The target is a DUF3764 domain-containing protein from Chloroflexota.

Target sequence: MSTIMVINNTVEDYDRWRAIFDSQKDARLEYGIVQKALYQNKAEPNKVIGIFEVEDMARVQAYMKHIEEAGIMDDAGLIDNQATPVNDVS

Starting nanobody, numbered sequentially along the chain: QVQLVESGGGPVEAGGSLRLSCAASGRTFFIFAMAWFRQAPGKEREFLSVLRWFTGSTSIADSVKGRFTMSRDPAKITVYLQMNGLKPEDTAVYYCAAASTFIRSDGSSPSDYADWGQGTQVTVSS

In silico complex, binder last:
């Protein structure tokens, strides 16, 4: 059963982060992570909200290992990341 | 929130060894790092070691390098601090800390961590 994750990121520079984020699309799909939405805070352009559907939380942890080992979080200028699993109550 | 419980402290003779444990529970799904700090009476909290959870990589403070080693058991969501060659100046309360967000720094600042254990006393006698 899949899980919906709400991701709140604060980044150093949106355009820099976005380029690296986009480069990771195929990698995320290999780990069963599907982007459903991406929002940028109107008042604070370096704050980003992502909605992802994840196939398996163990595979998410494997993806996190991949991006940490590759230095991708540092390259993207990630300052803060908070992940919240949520229920769809619509 | 993450609850952290340290164990393994106590009295030990100089030159001896102890292994501290810190078990994490609660909302542990996205622990990014766990760390050990200590605080001796009248001193500021001192960084000892950090373990990056997803890679398993560790860093250790120069002051204890070669004597202290950090490790983990991912199945139990537990970290350990193996302390060898203990000295009277190692006497302190030892704290476990956890970060549930990405740590951009080297992880050596107490402000990097939102969740802390109660601490366990280590007393090294000569």
């Amino acid at each position: 059963m899949s899980t919906i994750m709400v991701i709140n990121n604060t980044v150093e520079d949106y355009d820099r982060w976005r380029a690296i984020f986009d480069s990771q699309k195929d990698a995320r799909l290999e780990y069963g992570i599907v982007q459903k939405a991406l929002y940028q805070n109107k008042a604070e352009p370096n704050k980003v909200i992502g909605i992802f559907e994840v196939e398996d939380m163990a595979r998410v942890q494997a993806y996190m290992k991949h991006i940490e080992e590759a230095g991708i979080m540092d390259d993207a200028g990630l300052i803060d990341n908070q992940a919240t699993p949520v229920n769809d109550v619509s | 929130q993450v609850q952290l419980v340290e164990s393994g402290g106590g009295p030990v003779e100089a030159g001896g060894s102890l292994r501290l444990s810190c078990a994490a529970s609660g909302r542990t799904f996205f622990i990014f790092a766990m760390a050990w700090f200590r605080q001796a009476p009248g001193k500021e909290r001192e960084f000892l070691s950090v373990l990056r959870w997803f890679t398993g990589s560790t860093s250790i403070a120069d002051s204890v390098k070669g004597r202290f080693t950090m490790s983990r058991d991912p199945a139990k969501i537990t970290v350990y601090l193996q302390m060898n060659g203990l000295k009277p100046e190692d006497t302190a309360v030892y704290y476990c800390a956890a970060a549930s967000t990405f740590i951009r720094s080297d992880g050596s600042s107490p402000s990097d961590y939102a969740d802390w254990g109660q601490g366990t006393q280590v007393t090294v006698s000569s």

Everything said here about structures and binding comes from computational prediction, not measurement.

What happens if the nanobody's CDR1 loop receives p.Phe29Gly?

Prediction: Binding is reduced. Phe29 rests on target Met57, and its backbone hydrogen-bonds to target Gln61. Glycine removes the ring and loosens the backbone, either of which might explain why the candidate has no reliable placement on the target.

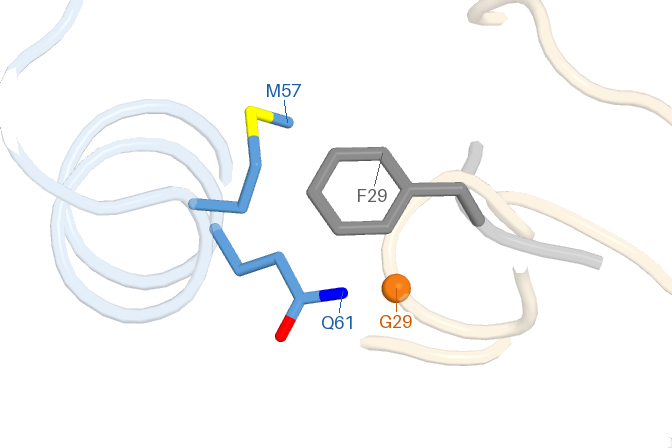
The p.Phe29Gly change beside target Met57 and Gln61, with old side chains gray, new ones orange and target residues blue in the close-ups. Each close-up shows one of several predicted models, with close polar atoms joined by dashes; the description keeps to bonds found in a majority of the models.

How does p.Phe54Leu+p.Thr101Ile fare?

Prediction: It comes out behind. In CDR2, Phe54 lies against Gln61, Met64 and Lys65 on a target helix; in CDR3, Thr101 meets the polar strand residues Asp80, Asn81 and Gln82. Losing either the flat ring or the hydroxyl could account for the uncertain pose.

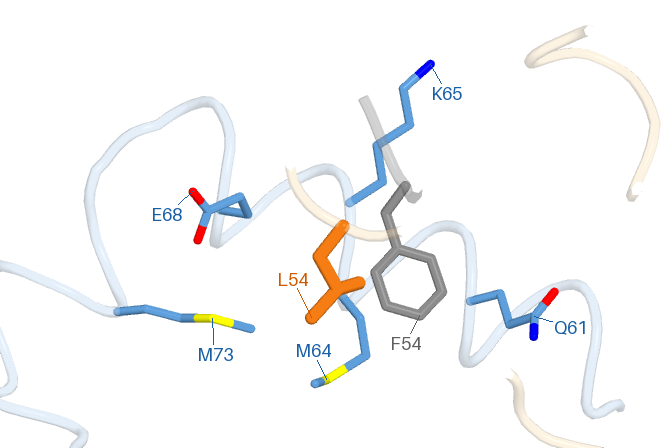
The p.Phe54Leu change near target Gln61, Met64 and Lys65.

What does p.Thr55Gly do in CDR2?

Prediction: It is expected to hurt. Thr55 sits against target Glu68 and Glu69, and without it no dependable complex emerges. Threonine may provide both a close fit and some restraint on the loop.

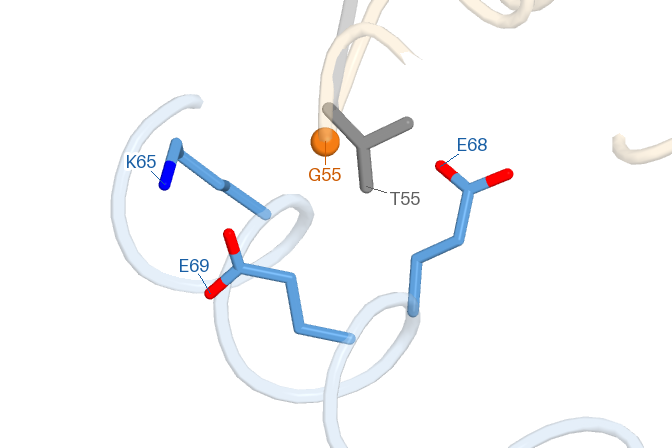
The p.Thr55Gly change, overlaid on the earlier pose, near target Glu68 and Glu69.

What about p.Phe54Thr+p.Ser100Asn?

Prediction: Binding is reduced, and the pose becomes doubtful. Ser100 in CDR3 only grazes target Asn81, whereas Phe54 covers helix surface that threonine would probably leave exposed. That makes position 54 the likelier cause, though the pair cannot establish it.

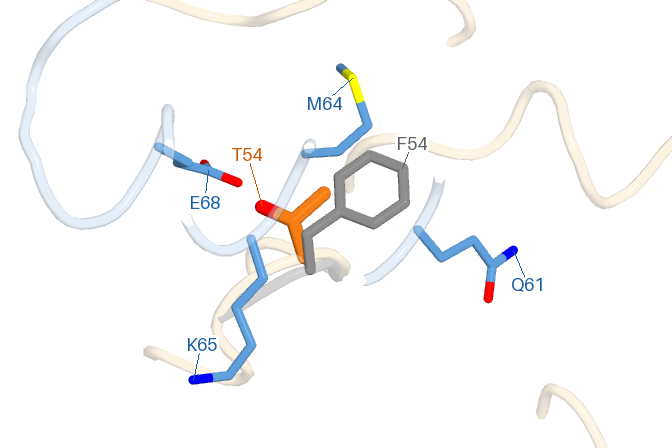
The p.Phe54Thr change, overlaid on the earlier pose, near target Gln61, Met64 and Lys65.

Where does p.Thr55Tyr+p.Arg104Ala land?

Prediction: Behind the working design, which is still the starting nanobody. Arg104 in CDR3 forms a salt bridge with target Glu12 and leans on Ile79; alanine has neither its charge nor its reach. Tyrosine might also crowd target Glu68 and Glu69, but the placement is too uncertain to tell.

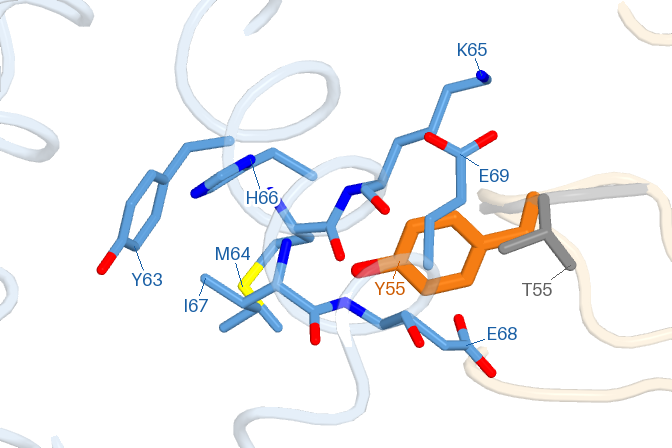
The p.Thr55Tyr change, overlaid on the earlier pose, near target Lys65, Glu68 and Glu69.

What follows from p.Phe32Gln+p.Arg104His?

Prediction: The pair is damaging. Phe32 in CDR1 nestles against target Met64 and Met73, whose nonpolar side chains should suit a ring better than an amide. Histidine, shorter than arginine and mostly neutral, is a poor salt-bridge partner for target Glu12. Either could explain the unsettled complex.

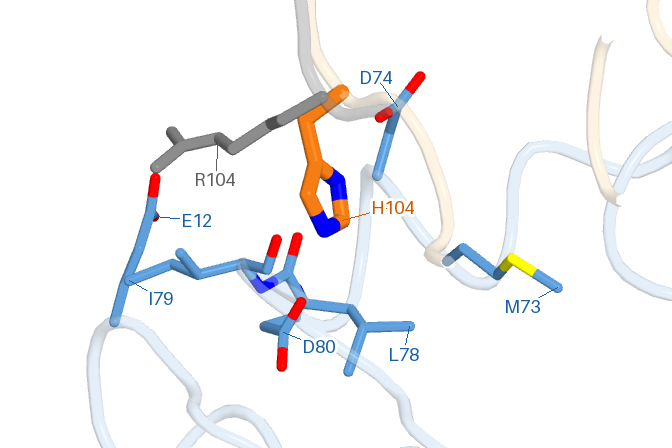
The p.Arg104His change, overlaid on the earlier pose, near target Glu12 and Ile79.

How does CDR1 respond to p.Phe30Gly+p.Phe32Lys?

Prediction: Binding is reduced. Phe30 occupies a hydrophobic patch of target Met5, Met57, Val60 and Ala83, where helix meets strands. Glycine would vacate it, while Lys32 would bring a charge toward the target's methionines. No convincing pose remains to separate these effects.

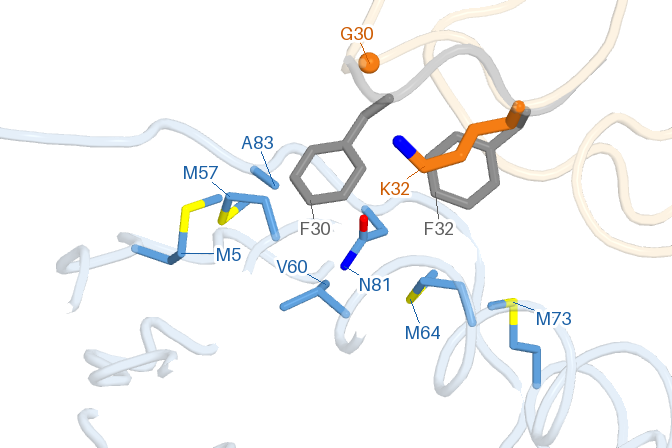
The p.Phe30Gly+p.Phe32Lys changes, overlaid on the earlier pose, near target Met5, Met57, Val60 and Met64.

What should we expect of p.Phe29Leu+p.Ser100Thr?

Prediction: This candidate falls behind, with no trustworthy placement. Leucine keeps a nonpolar group for target Met57 but gives up the aromatic face, and threonine adds a methyl near target Asn81. Even chemically conservative changes can be costly, although the cause here is unresolved.

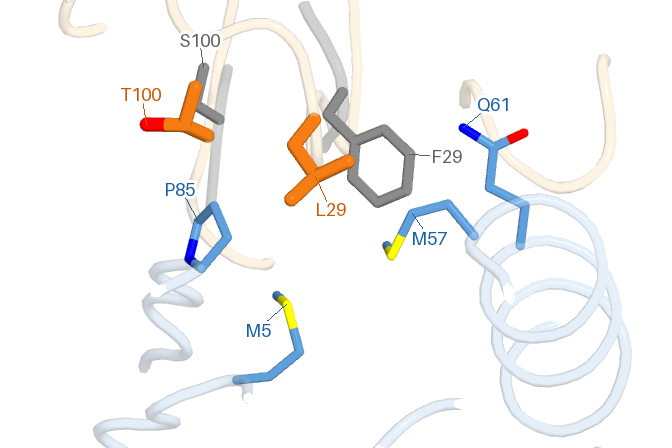
The p.Phe29Leu+p.Ser100Thr changes, shown with target Met57, Gln61 and Pro85.

And p.Thr55Lys+p.Phe102Met?

Prediction: Together they are expected to hurt. Lysine looks like a natural partner for target Glu68 and Glu69, but no reliable pose supports that pairing. Meanwhile Phe102 in CDR3, which presses on target Met73 and Leu78, gives way to a flexible chain that may fill the space less well.

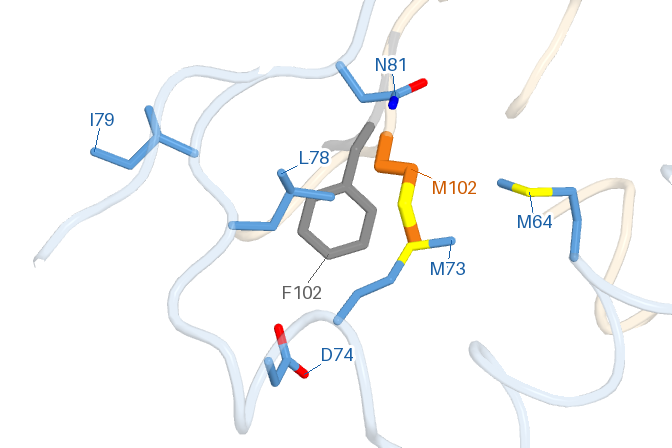
The p.Phe102Met change, overlaid on the earlier pose, near target Met73 and Leu78.

What is the effect of p.Phe30Leu+p.Phe54Asn?

Prediction: Binding is reduced, and the arrangement is again uncertain. Leucine may underfill the patch around target Met5 and Val60, and asparagine offers little nonpolar surface to target Met64. With both rings gone, neither loss can be weighed alone.

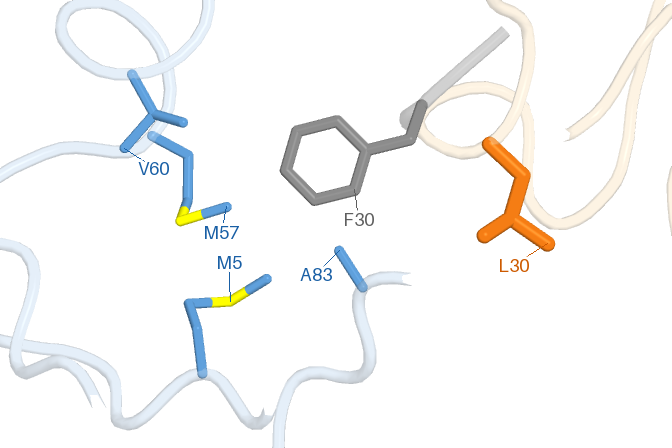
The p.Phe30Leu change, overlaid on the earlier pose, near target Met5, Met57, Val60 and Ala83.

How does p.Met34Phe+p.Phe102Trp compare?

Prediction: It comes out ahead and becomes the working design. Trp102 retains the contacts with target Met73 and Leu78, reaches Glu68, and gains a backbone hydrogen bond to Asn81. The larger ring plausibly fills this site better. Position 34 in CDR1 has no consistent target contact before or after, but an indirect contribution remains possible.

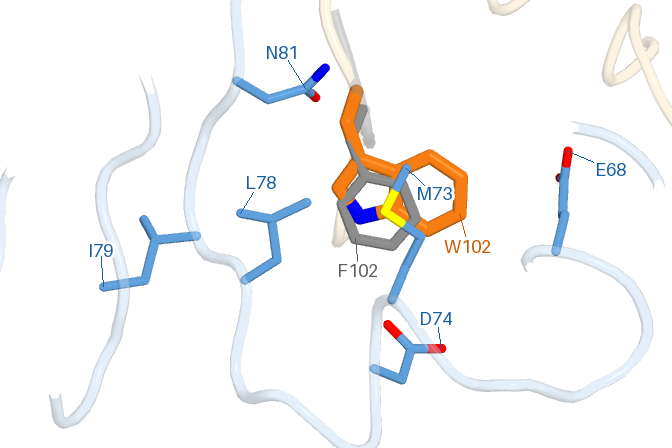
The p.Phe102Trp change among target Glu68, Met73, Leu78 and Asn81.

What does adding p.Phe32Tyr+p.Ser100Thr do?

Prediction: Binding is improved, and both changes carry forward. In the working design, Phe32 touches target Met64 and Asn81; tyrosine keeps the Met64 packing and hydrogen-bonds to Asn81, a job its hydroxyl suits. Thr100, previously part of a losing pair, brushes target Asn81 and Gln82 where serine made no regular contact.

Elsewhere, binder Phe29 moves from target Met57 to Pro85, and Trp102 bonds backbone to backbone with target Asn81. The gain may be shared among these adjustments.

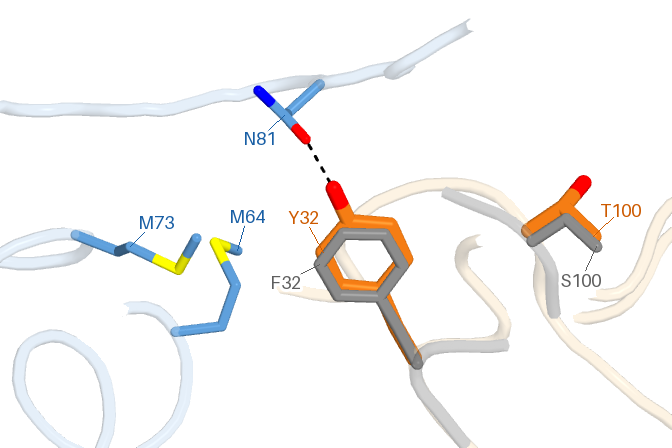
The p.Phe32Tyr+p.Ser100Thr changes near target Met64, Met73 and Asn81.

What happens with p.Phe54Ser alone?

Prediction: It is severely damaging, and the complex loses its defined pose. Serine is probably too small and polar to cover target Met64 and the hydrocarbon stretches of Gln61 and Lys65. This candidate isolates position 54, supporting the earlier suspicion that its ring matters.

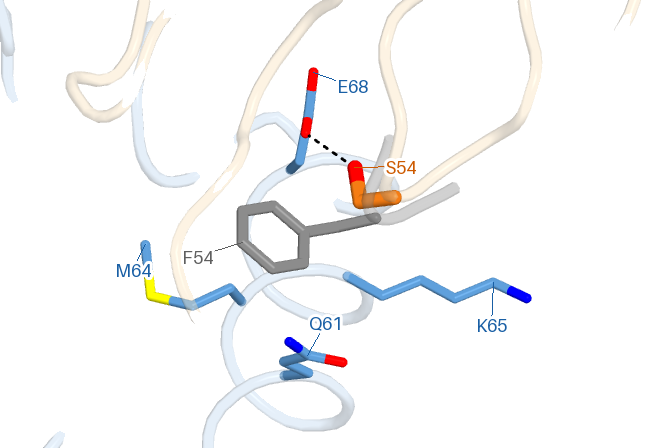
The p.Phe54Ser change beside target Gln61, Met64, Lys65 and Glu68.

How about p.Phe30Tyr+p.Phe54Val?

Prediction: This candidate lands far behind, without a credible pose. Phe30's patch now includes target Met64, and a hydroxyl might find no partner in such nonpolar surroundings. Valine also removes the ring at 54 from the target helix, so tyrosine cannot be blamed separately.

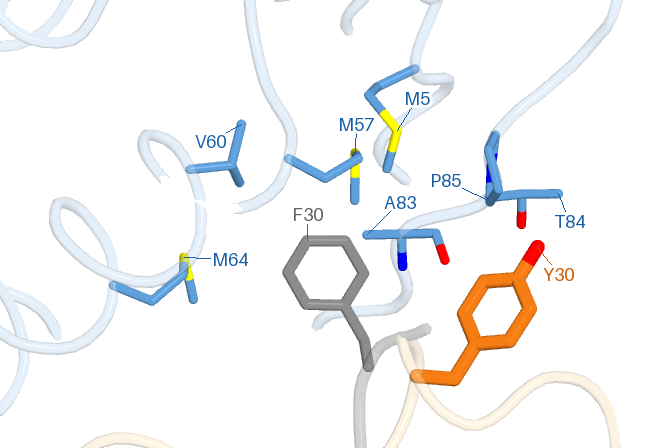
The p.Phe30Tyr change, overlaid on the earlier pose, near target Met5, Met57, Val60, Met64 and Ala83.

What comes of p.Phe29Tyr+p.Ala99Gln?

Prediction: The pair is advantageous and joins the working design. Tyr29 rests on target Pro85 as phenylalanine did, a familiar pairing of aromatic ring and proline. Position 99 in CDR3 makes no lasting target contact with either residue.

Binder Trp102 gains packing against target Ile79 and Asp80, while Arg104 trades its Ile79 packing for a hydrogen bond to the target Leu78 backbone. CDR3 may be seated better, but which change is responsible is unclear.

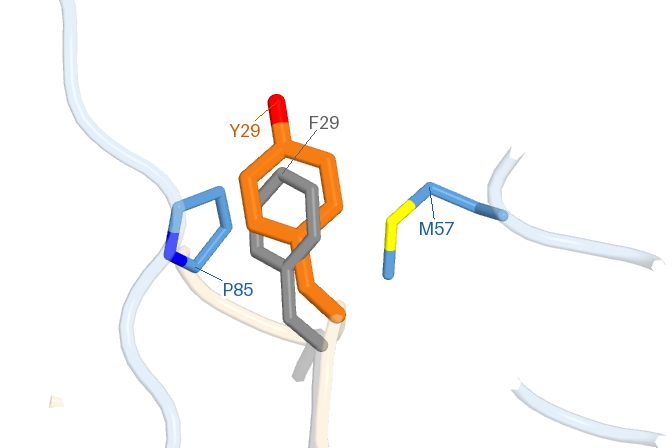
The p.Phe29Tyr change with target Met57 and Pro85.

How does CDR2 take p.Trp53Thr+p.Thr55Asp?

Prediction: Binding is sharply reduced. Trp53's slight touch on target Gln61 disappears, and position 55 shifts from target Glu68 to Lys65. Aspartate may be repelled by the nearby glutamates, or the tryptophan may have supported the loop. Binder Tyr29 also leaves target Pro85 for Gln82 and Thr84, and Phe30 picks up target Gln61, so new contacts need not mean progress.

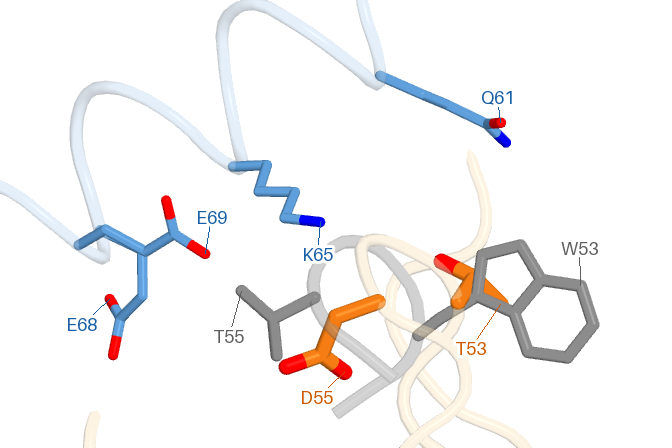
The p.Trp53Thr+p.Thr55Asp changes near target Gln61, Lys65, Glu68 and Glu69.

What does p.Ser105Gly do in CDR3?

Prediction: It is expected to help, and it is kept. Neither residue contacts the target consistently. Its neighbour Arg104, however, gains packing on target Glu12 and Ile79 while giving up the hydrogen bond to Leu78. Glycine's backbone freedom may let the arginine settle more comfortably.

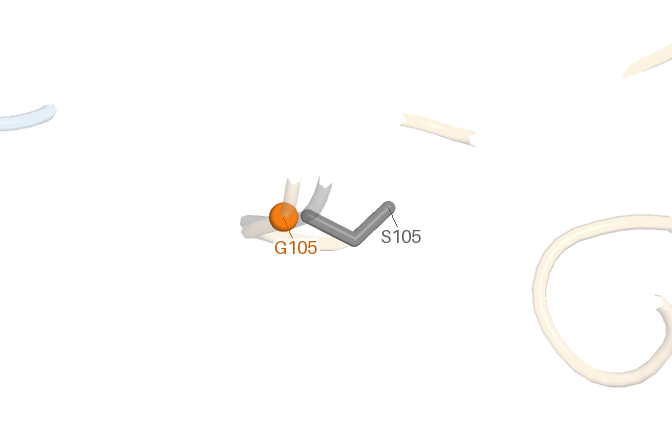
The p.Ser105Gly change, with no target residue close enough to be drawn.

And what of p.Trp53Lys?

Prediction: It comes out behind. Trp53 has no persistent target contact in the working design, and lysine merely skims target Gln61. Binder Tyr29 again slides from target Pro85 to Gln82 and Thr84. Since this shift accompanies both replacements of Trp53, the tryptophan may help position the binding loops.

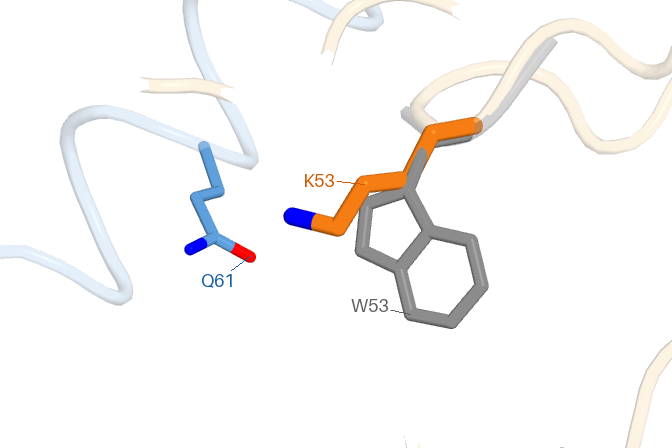
The p.Trp53Lys change near target Gln61.

What results from p.Phe30Tyr+p.Tyr32Gly?

Prediction: The combination is highly damaging, leaving no dependable pose. Glycine cannot reproduce Tyr32's hydrogen bond to target Asn81, and Tyr30 would again bring a hydroxyl to the hydrophobic patch. Both are plausible costs, and neither is isolated.

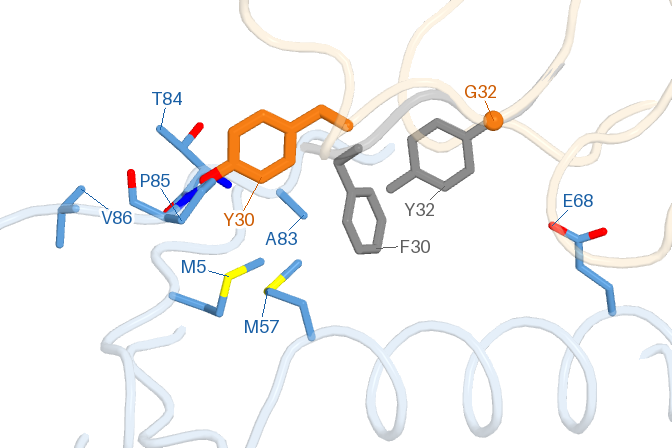
The p.Phe30Tyr+p.Tyr32Gly changes, overlaid on the earlier pose, with target Met5, Met57, Ala83 and Pro85.

The best design overall carries p.Phe29Tyr+p.Phe32Tyr+p.Met34Phe+p.Ala99Gln+p.Ser100Thr+p.Phe102Trp+p.Ser105Gly. Its predicted binding is greatly improved over the start, and its interface is modelled with confidence.

Final sequence: QVQLVESGGGPVEAGGSLRLSCAASGRTYFIYAFAWFRQAPGKEREFLSVLRWFTGSTSIADSVKGRFTMSRDPAKITVYLQMNGLKPEDTAVYYCAAQTTWIRGDGSSPSDYADWGQGTQVTVSS

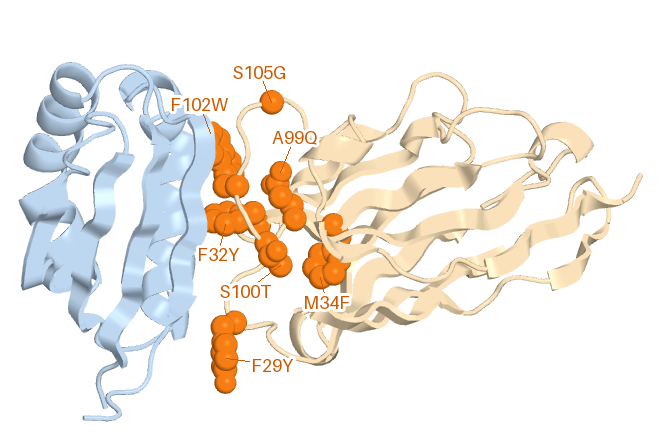
The whole final complex, with the target pale blue, the binder pale orange and side chains that differ from the start as orange spheres.

What, then, does this target want? The predictions favor aromatic side chains across all three binding loops. Binder Phe30 fills the patch of target Met5, Met57, Val60, Met64 and Ala83. Phe54, whose importance is shown most directly, covers target Gln61, Met64, Lys65 and Glu68, with a compact, neutral Thr55 beside it. Tyr29 rests on target Pro85, and Tyr32 hydrogen-bonds to target Asn81.

In CDR3, they favor a large ring and a long positive side chain. Trp102 lies against target Met73, Leu78, Ile79 and Asp80, and Arg104 forms a salt bridge with target Glu12. Their backbones hydrogen-bond to those of target Asn81 and Ile79, respectively. Just behind the contact surface, Gly105 and Trp53 are preferred.

The predictions argue against stripping the rings from binder positions 29 or 54, or replacing Thr55 with glycine. Less certainly, because the evidence comes from paired changes, they also disfavor replacing Phe30, losing the ring at 32 or 102, putting bulk or charge at 55, and shortening Arg104.